# An antibody Fv against a helix-hairpin-helix protein

The starting design is an antibody Fv whose heavy chain (HC) rests against a helix and a loop of the target, while its light chain (LC) covers the turn that follows that helix. The target is a helix-hairpin-helix DNA-binding motif class 1 domain-containing protein from Alteromonas lipolytica, possibly a single domain of it.

Target sequence: MTLAMLGGFSQASADSLTMTDEVKQVASTEALLNINTASLEQLMALPGIGKSKAAAIIQYREAQGPFTSIDDLINVKGIGHKMLAKLTGAIEAR

Starting design: VH: EVQLQESGPSLVKPSQTLSLTCSVTGDSISSNALSWIRKFPGNKLEYMGYILQGGSKYYHPSLKSRISITRDTSKNQHYLQLSSVTTEDTATYYCANVLLRYWGEGTLVTVSA VL: DIVLTQSPATLSVTPGDSVSLSCRASQSVDDFLHWYQQKSHESPRLLIKYASELESGIPSRFSGSGSGTDFTLSINSVETEDFGMYFCQQKDAHPFTFGGGTKLEIK

Folding the sequences together gives this model.
Amino acid sequence: MTLAMLGGFSQASADSLTMTDEVKQVASTEALLNINTASLEQLMALPGIGKSKAAAIIQYREAQGPFTSIDDLINVKGIGHKMLAKLTGAIEAR
Amino acid sequence: EVQLQESGPSLVKPSQTLSLTCSVTGDSISSNALSWIRKFPGNKLEYMGYILQGGSKYYHPSLKSRISITRDTSKNQHYLQLSSVTTEDTATYYCANVLLRYWGEGTLVTVSA
Amino acid sequence: DIVLTQSPATLSVTPGDSVSLSCRASQSVDDFLHWYQQKSHESPRLLIKYASELESGIPSRFSGSGSGTDFTLSINSVETEDFGMYFCQQKDAHPFTFGGGTKLEIK
């Protein structure tokens, strides 16, 4: 099987001359914001999230333990399904 | 106090890659997290994307195939790369913190044959 | 994308006048609407955050109001240093967008 790796030339195989830099860049471009470790300011960078909602997220995870999926955010005061839809693709729960 | 300064070439030819550096001094939180914004001729502003402290990124959908936002935290520098540029990418480019309170001075990049 | 429409495009006033600048969103952005000033050869400067919250260090003659789709930036007794461009910006939804701007100029 060439190869999802070869067929996935977008992955890392396009330029092996700068392997260290390429691997570094690829790794850094794919991380989503982890809502279990994000700071207040990082949460406030998200769409529709100001200081109040960011604080509520942190308070919830400190009181109830880490989120097991991003869907659990609906349990946070001020976060409903419309807000969760806005955050999809920007966040993860790890 | 946070200080931000963009640097890079002022002239880029079509089809090349535009590469800019943002140097950050002051607040260490801003050193690890930054946004890029550009202002076109005619005063139209476009939010291009961000990188956060943990390495999380967001790119404007229209740029996603051509844009790369990266950083080197040991140098307090952030980088913007925009590939396959056209004259429509001519703009003043700014870096700013993710809350958009602190902005660099901006650098004009002209894309011209 | 959320379109922010600013009006008027240009506003000509005499120092001492009080003025209002409008920003209208194509859909609700709740209070996630921010106002920036940009003078010639300068970077944007945050004036108002979350529709009505005055940024630290901004003179109290600036104020913001509105929620949802209709927002207003007000300047009581314009001073000569206030002439320049004013932009609204929404952070309610990706992609974050700016309005087209209002130029405040001397009459």

All structures and binding outcomes here are computed predictions, and none has been tested by experiment. Residues are numbered sequentially along each chain, without an antibody numbering scheme. Binder residues carry HC or LC, and the others belong to the target.

HC Val98 and HC Leu99, in CDR-H3, lie against the helix at Glu41, Met44 and Ala45. In CDR-H2, HC Leu52 touches Leu33, Gln42 and Ala45, HC Gln53 touches Gln42, and HC Ser56 and HC Lys57 hydrogen-bond to the backbone of Leu32 and Ala31, respectively.

LC Phe32 covers Gly48, Ile49 and Gly50, with LC Tyr50 also against Gly50, while LC His94 and LC Phe96 meet Pro47. LC Lys91 and LC Asp92 form backbone hydrogen bonds with Gly48, and LC Asp92 adds a salt bridge to Lys86.

## The Glu41 helix and the Gly48 turn

The first design carries the replacement HC A33D, in CDR-H1, and is expected to be a stronger binder than the start. The alanine makes no steady contact, whereas the aspartate hydrogen-bonds to Gln42. The pose shifts, separating HC Leu52 from Ala45 and HC Val98 from Glu41. The new carboxylate also lies near that of Glu41, so the hydrogen bond or the adjusted pose presumably outweighs some repulsion. This becomes the best design so far.

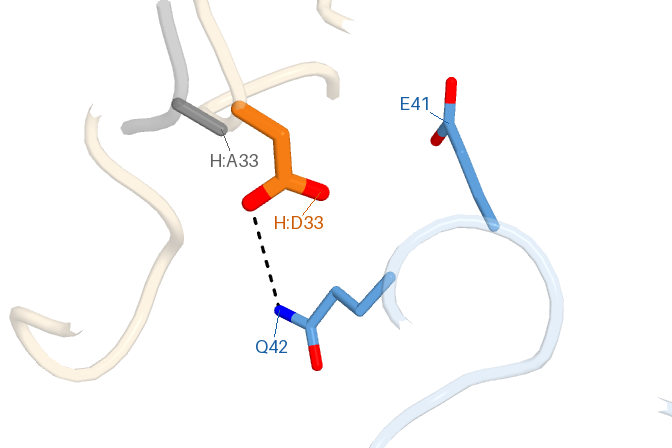
HC A33D beside Glu41 and Gln42, with the old side chain in gray, the new one in orange and target residues in blue. Here and below, any dashes link polar atoms that lie close in one sampled model; the discussion ignores those that don't recur across predictions.

Adding HC Y50T and LC F32L together leaves the expected binding about the same. HC Tyr50 only grazes Ala45 and Leu46, and threonine makes no steady contact. At LC position 32, leucine keeps Gly48 but gives up Ile49 and Gly50. In the shifted pose, LC Tyr50 rests on Lys51 and hydrogen-bonds to its backbone, while HC Asp33 lies against Gln42 and away from Glu41. Gains may offset losses, and neither replacement is kept.

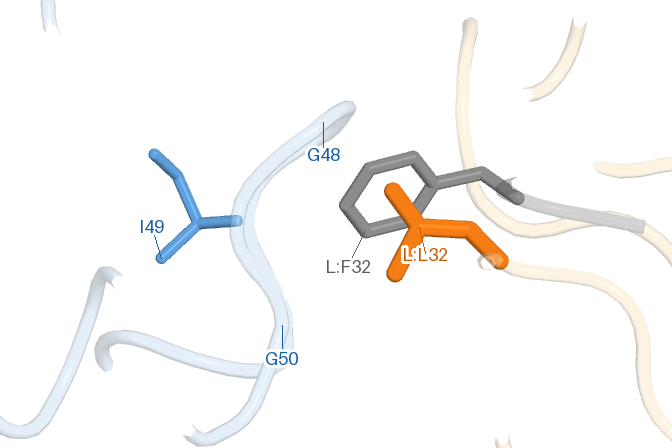
LC F32L beside Gly48, Ile49 and Gly50.

With HC D33K, the design is expected to be a much weaker binder than the best design so far. Lysine lies along Glu41 and forms a salt bridge with it, and HC Leu52 and LC Lys91 gain contact with Ala45, but the hydrogen bond to Gln42 disappears. The site seems to value a short hydrogen-bond acceptor above a complementary charge on a long, flexible chain. Aspartate stays.

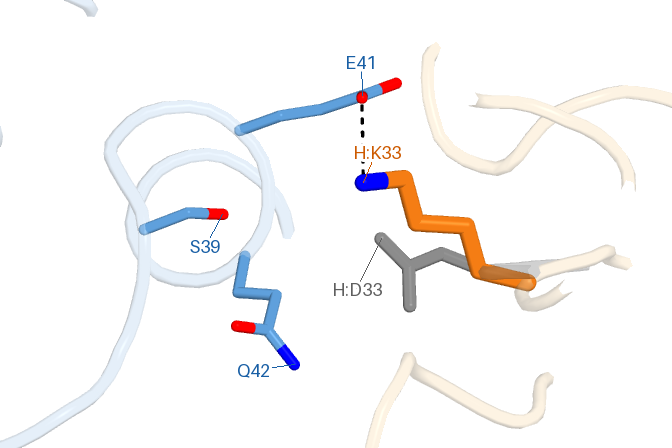
HC D33K with Ser39, Glu41 and Gln42.

The pair HC D33Y and HC K57W is also expected to give a much weaker binder. Tyrosine covers Glu41 and Gln42 and hydrogen-bonds to Ser39 instead of Gln42. Tryptophan spreads across Ser28, Thr29, Glu30 and Ala31, where the lysine only brushes Ala31 in the best design so far. The pose moves, and the added contact brings no predicted benefit. Losing the aspartate is a plausible cause, although the tryptophan may contribute, and both are dropped.

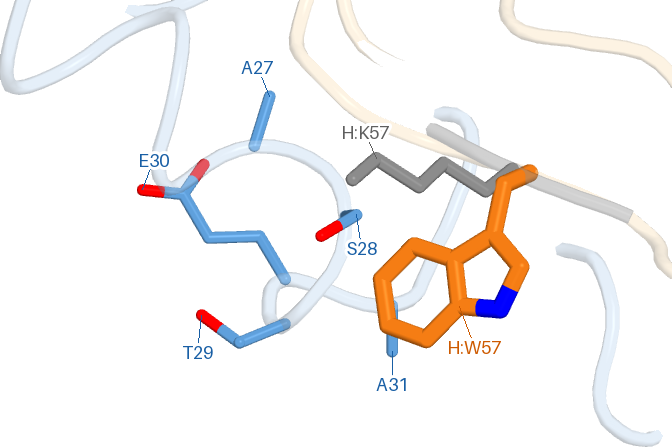
HC K57W with Ala27, Ser28, Thr29, Glu30 and Ala31, the old binder overlaid on the new pose.

Combining HC S31T with HC D33L yields what is expected to be a weaker binder. Neither serine nor threonine at HC position 31 makes steady contact. Leucine settles against Glu41 and Gln42 in a shifted pose, removing the clash of charges but also the hydrogen bond. A nonpolar side chain probably suits these polar neighbors poorly, though the two replacements are not tested apart. The pair is set aside.

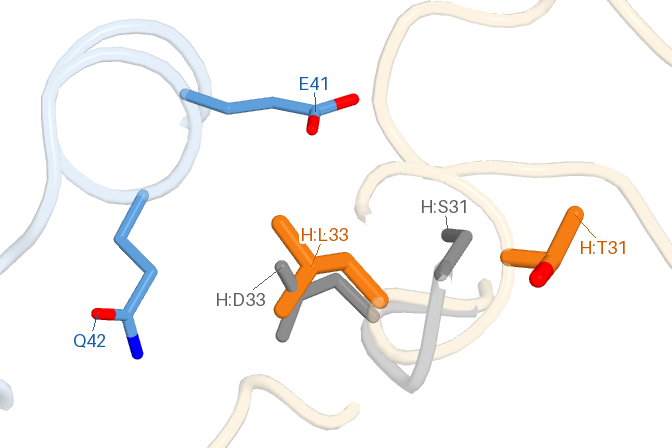
HC D33L and HC S31T with Glu41 and Gln42, the old binder overlaid on the new pose.

The replacement LC F32H, in CDR-L1, is expected to give a comparable binder. Histidine keeps contact with Gly48 and Ile49, loses Gly50 and adds a hydrogen bond to the Gly48 backbone. As the pose adjusts, HC Tyr50 meets Ala45 and HC Val98 regains Glu41, but HC Ser56 loses its bond to Leu32. The exchange appears roughly even, so phenylalanine remains, and the best design so far still carries only HC A33D.

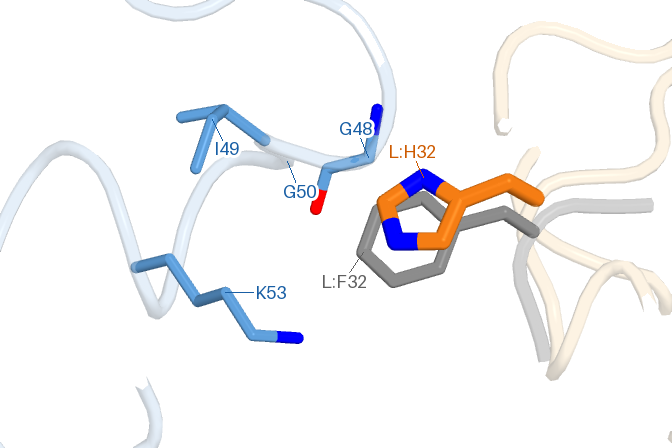
LC F32H with Gly48, Ile49, Gly50 and Lys53.

## CDR-L3 and CDR-H2

A design with LC H94R, in CDR-L3, is expected to be a stronger binder. Both histidine and arginine lie against Pro47, so the local contacts do not explain the gain. The differences appear across the interface, where a change of pose brings HC Tyr50 onto Ala45 and lets HC Tyr59 form a backbone hydrogen bond with Glu30. HC Leu52 leaves Leu33, and HC Ser56 loses its bond to Leu32. The benefit may come from how the whole Fv sits. LC H94R joins HC A33D in the best design so far.

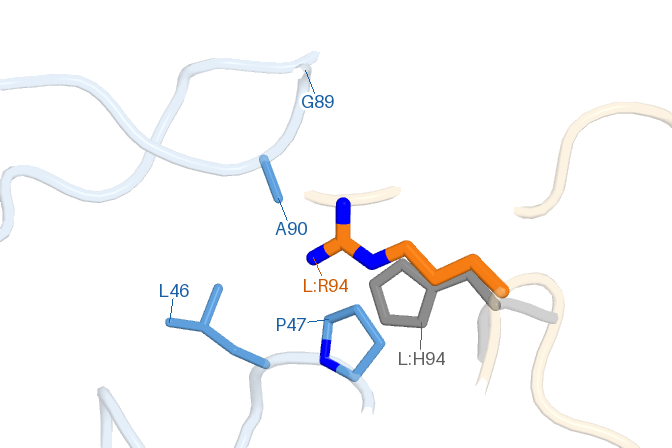
LC H94R with Leu46, Pro47, Gly89 and Ala90.

Two conservative replacements in CDR-H2, HC L52I and HC Y58F, are expected to produce a much weaker binder. Isoleucine keeps the leucine's contact with Gln42 and adds Leu33, while either aromatic residue at HC position 58 only skims Glu30. However, the pose shifts, HC Tyr50 leaves Ala45, and HC Gln53 loses a backbone hydrogen bond to Gln42. Isoleucine branches closer to the backbone than leucine and might disturb the loop's fit, but the missing tyrosine hydroxyl could matter too. Neither is carried forward.

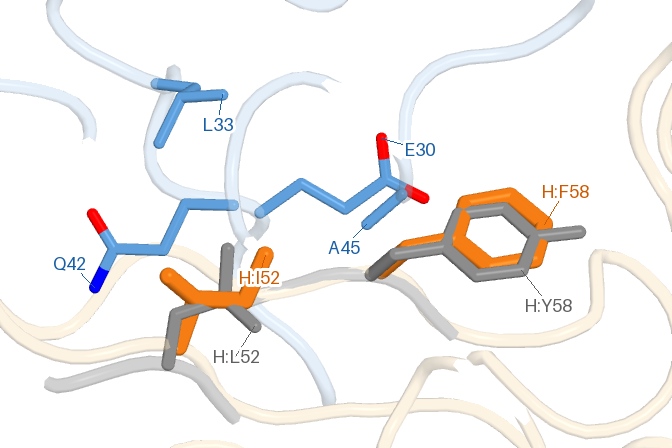
HC L52I and HC Y58F with Glu30, Leu33, Gln42 and Ala45, the old binder overlaid on the new pose.

On its own, HC L52H is expected to make the design a weaker binder. Histidine still touches Gln42, yet the pose moves and the same HC Tyr50 and HC Gln53 interactions vanish. Their loss with both isoleucine and histidine suggests that the shape of leucine helps hold its neighbors against the helix. Leucine is retained.

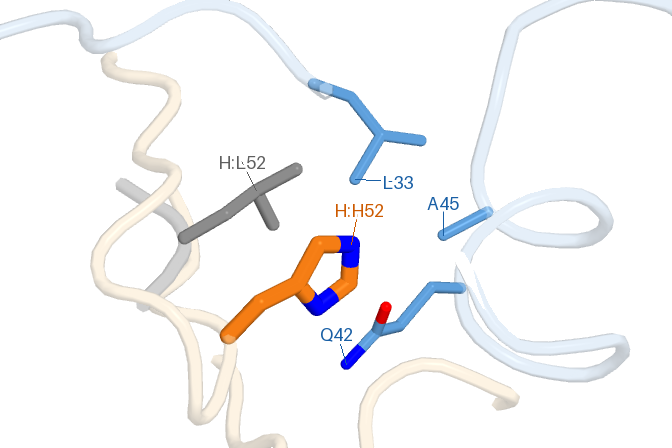
HC L52H with Leu33, Gln42 and Ala45.

When HC S56W is paired with LC R94E, the design is expected to be a far weaker binder, and no reliable placement on the target emerges. In the best design so far, HC Ser56 touches Leu33 and hydrogen-bonds to the Ala31 backbone, while LC Arg94 rests on Pro47. Tryptophan could crowd the loop, and glutamate reverses the charge of a residue that improved the prediction. Either or both might be responsible, and the pair is discarded.

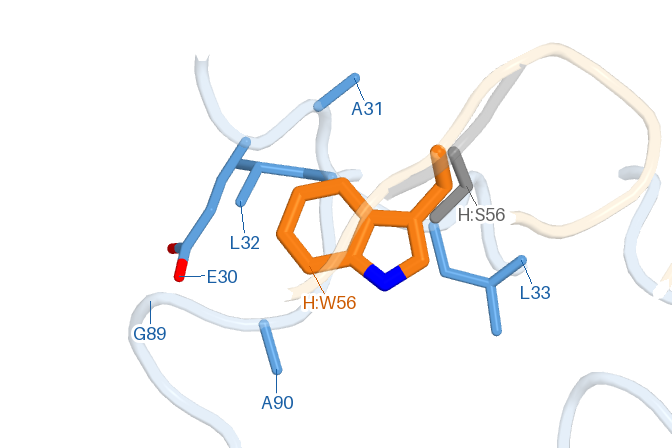
HC S56W with Glu30, Ala31, Leu32, Leu33, Gly89 and Ala90, the variant overlaid on the earlier design's pose.

The expected binding is essentially unchanged by LC D92L. Leucine trades the salt bridge with Lys86 for simple contact with that residue, and the backbone hydrogen bond to Gly48 survives, since it needs no particular side chain. The salt bridge therefore looks dispensable, but with no gain the aspartate stays.

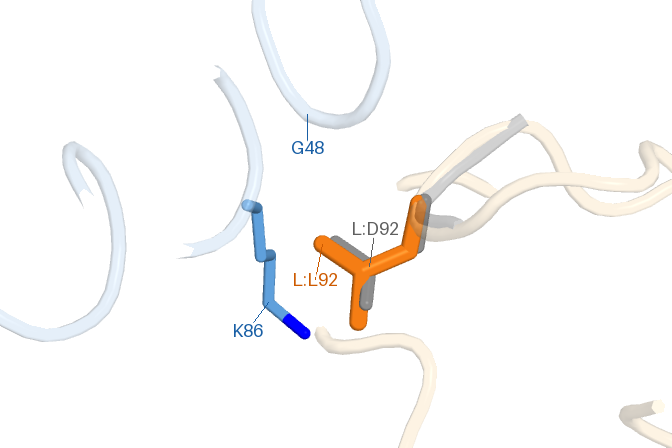
LC D92L with Gly48 and Lys86.

Together, LC F32Q and LC A93S are expected to make a stronger binder. Glutamine touches only Gly48, where phenylalanine also covers Ile49 and Gly50. Serine brushes Pro47, as alanine does, and just reaches Lys86. The pose shifts, and HC Tyr59 loses its interactions with Thr29 and Glu30. Polar side chains may suit the exposed backbone of this turn, but the contacts offer no clear explanation, and neither replacement can be credited alone. Both enter the best design so far.

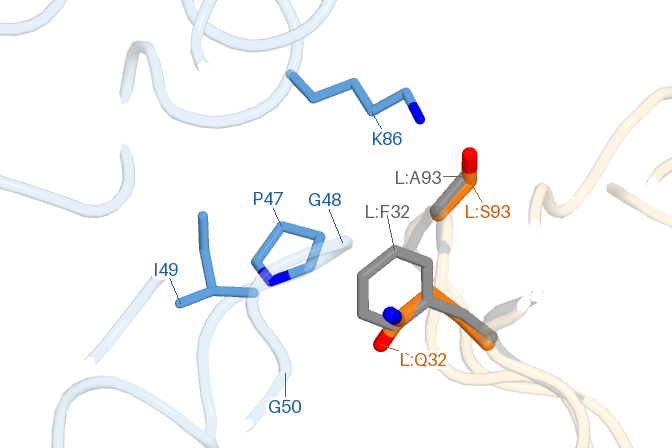
LC F32Q and LC A93S with Pro47, Gly48, Ile49, Gly50 and Lys86, the old binder overlaid on the new pose.

## Around Met44, Ala45 and the adjoining turn

With HC Y50K, the design is expected to be a much weaker binder, and its position on the target becomes uncertain. The tyrosine it replaces now lies against Ala45. Threonine is tolerated here in an earlier pair, so a ring may not be essential. More likely, a long, charged side chain fits badly beside this small nonpolar residue. Tyrosine is kept.

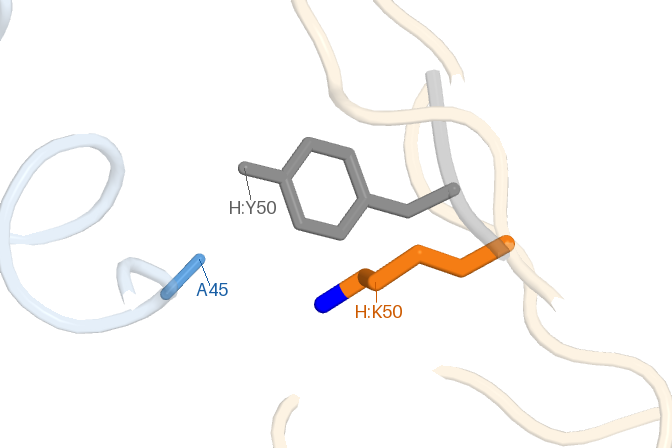
HC Y50K with Ala45.

The combination of HC D33M and LC Q32Y is likewise expected to give a far weaker binder. Methionine lies on Glu41 and Gln42 without the aspartate's hydrogen bond. Tyrosine does more than the glutamine, touching Gly48 and Ile49 and hydrogen-bonding to Lys53 and the Gly48 backbone. Elsewhere, HC Leu52 gains Leu33 and LC Asp92 presses against Lys86, while HC Val98 loses Ala45. The result fits the other designs that remove HC Asp33, although the tyrosine's share is unknown. Neither replacement is adopted.

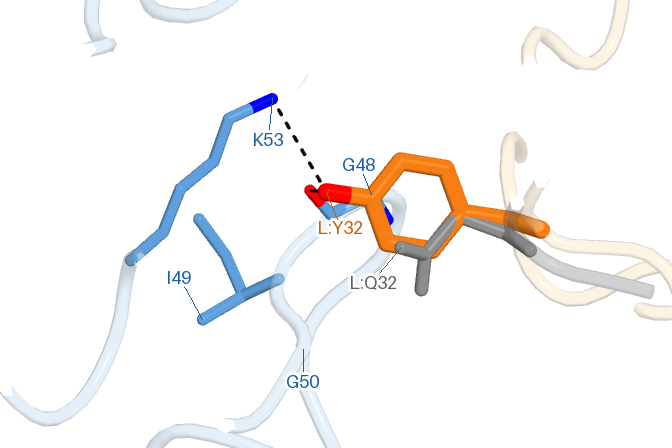
LC Q32Y with Gly48, Ile49, Gly50 and Lys53.

In CDR-H3, HC L99F is expected to result in a weaker binder. Phenylalanine touches Glu41 and Met44 just as leucine does, but the pose shifts, HC Val98 comes away from Glu41 and Ala45, and HC Asp33 loses its hydrogen bond to Gln42. The rigid ring may be too bulky to let its neighbors seat properly, and it is not kept.

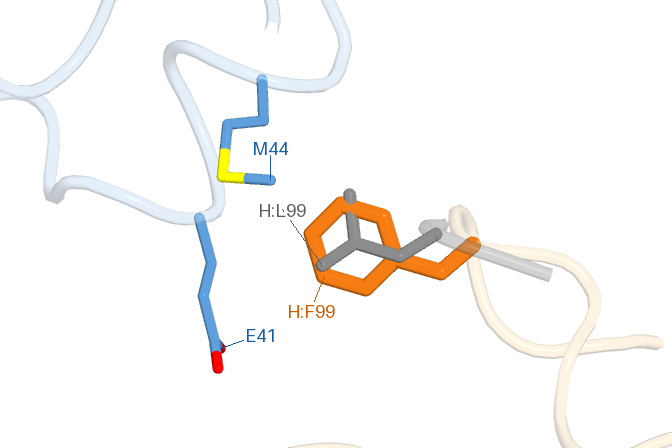
HC L99F with Glu41 and Met44.

At the same position, HC L99M is expected to give about as strong a binder as the best design so far. Methionine also meets Glu41 and Met44, and again the pose moves and HC Val98 loses both contacts. This time HC Asp33 moves away from Glu41 but keeps its bond to Gln42, which may explain the difference from phenylalanine. Leucine remains in place.

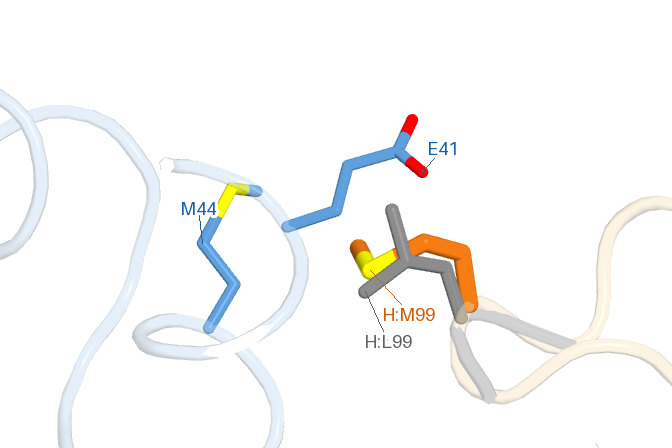
HC L99M with Glu41 and Met44, the old binder overlaid on the new pose.

## The interface as a whole

The best design overall carries HC A33D, LC F32Q, LC A93S and LC H94R. It is expected to be a much stronger binder than the start, and its interface is predicted with confidence.

Final design: VH: EVQLQESGPSLVKPSQTLSLTCSVTGDSISSNDLSWIRKFPGNKLEYMGYILQGGSKYYHPSLKSRISITRDTSKNQHYLQLSSVTTEDTATYYCANVLLRYWGEGTLVTVSA VL: DIVLTQSPATLSVTPGDSVSLSCRASQSVDDQLHWYQQKSHESPRLLIKYASELESGIPSRFSGSGSGTDFTLSINSVETEDFGMYFCQQKDSRPFTFGGGTKLEIK

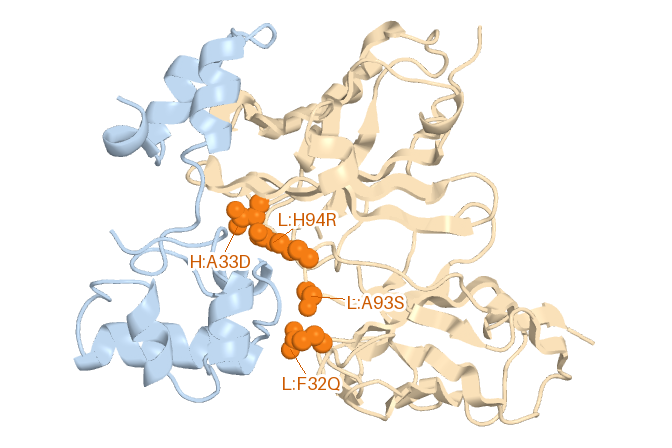
The whole final complex, with the target in pale blue, the binder in pale orange and side chains that differ from the start as orange spheres.

Along the target's helix, the predictions favor aspartate at HC position 33, hydrogen-bonded to Gln42 despite the nearby Glu41. They also favor leucine at HC position 52, and leucine or methionine at HC position 99 against Glu41 and Met44. HC Tyr50 and HC Val98 cover Ala45, while HC Ser56 and HC Lys57 hold the Ala31 backbone.

At the turn, the favored arrangement keeps the backbone bonds from LC positions 91 and 92 to Gly48, with LC Arg94 and LC Phe96 against Pro47. Glutamine at LC position 32 and serine at LC position 93 are supported as a pair, and the salt bridge to Lys86 appears optional.

The predictions disfavor lysine at HC positions 33 and 50, histidine at HC position 52 and phenylalanine at HC position 99. Larger uncharged residues at HC position 33 and tryptophans in CDR-H2 also fare poorly, though they appear only in paired replacements. Extra contact is an unreliable guide on this target, where the models generally prefer side chains that preserve the hydrogen bonds to Gln42.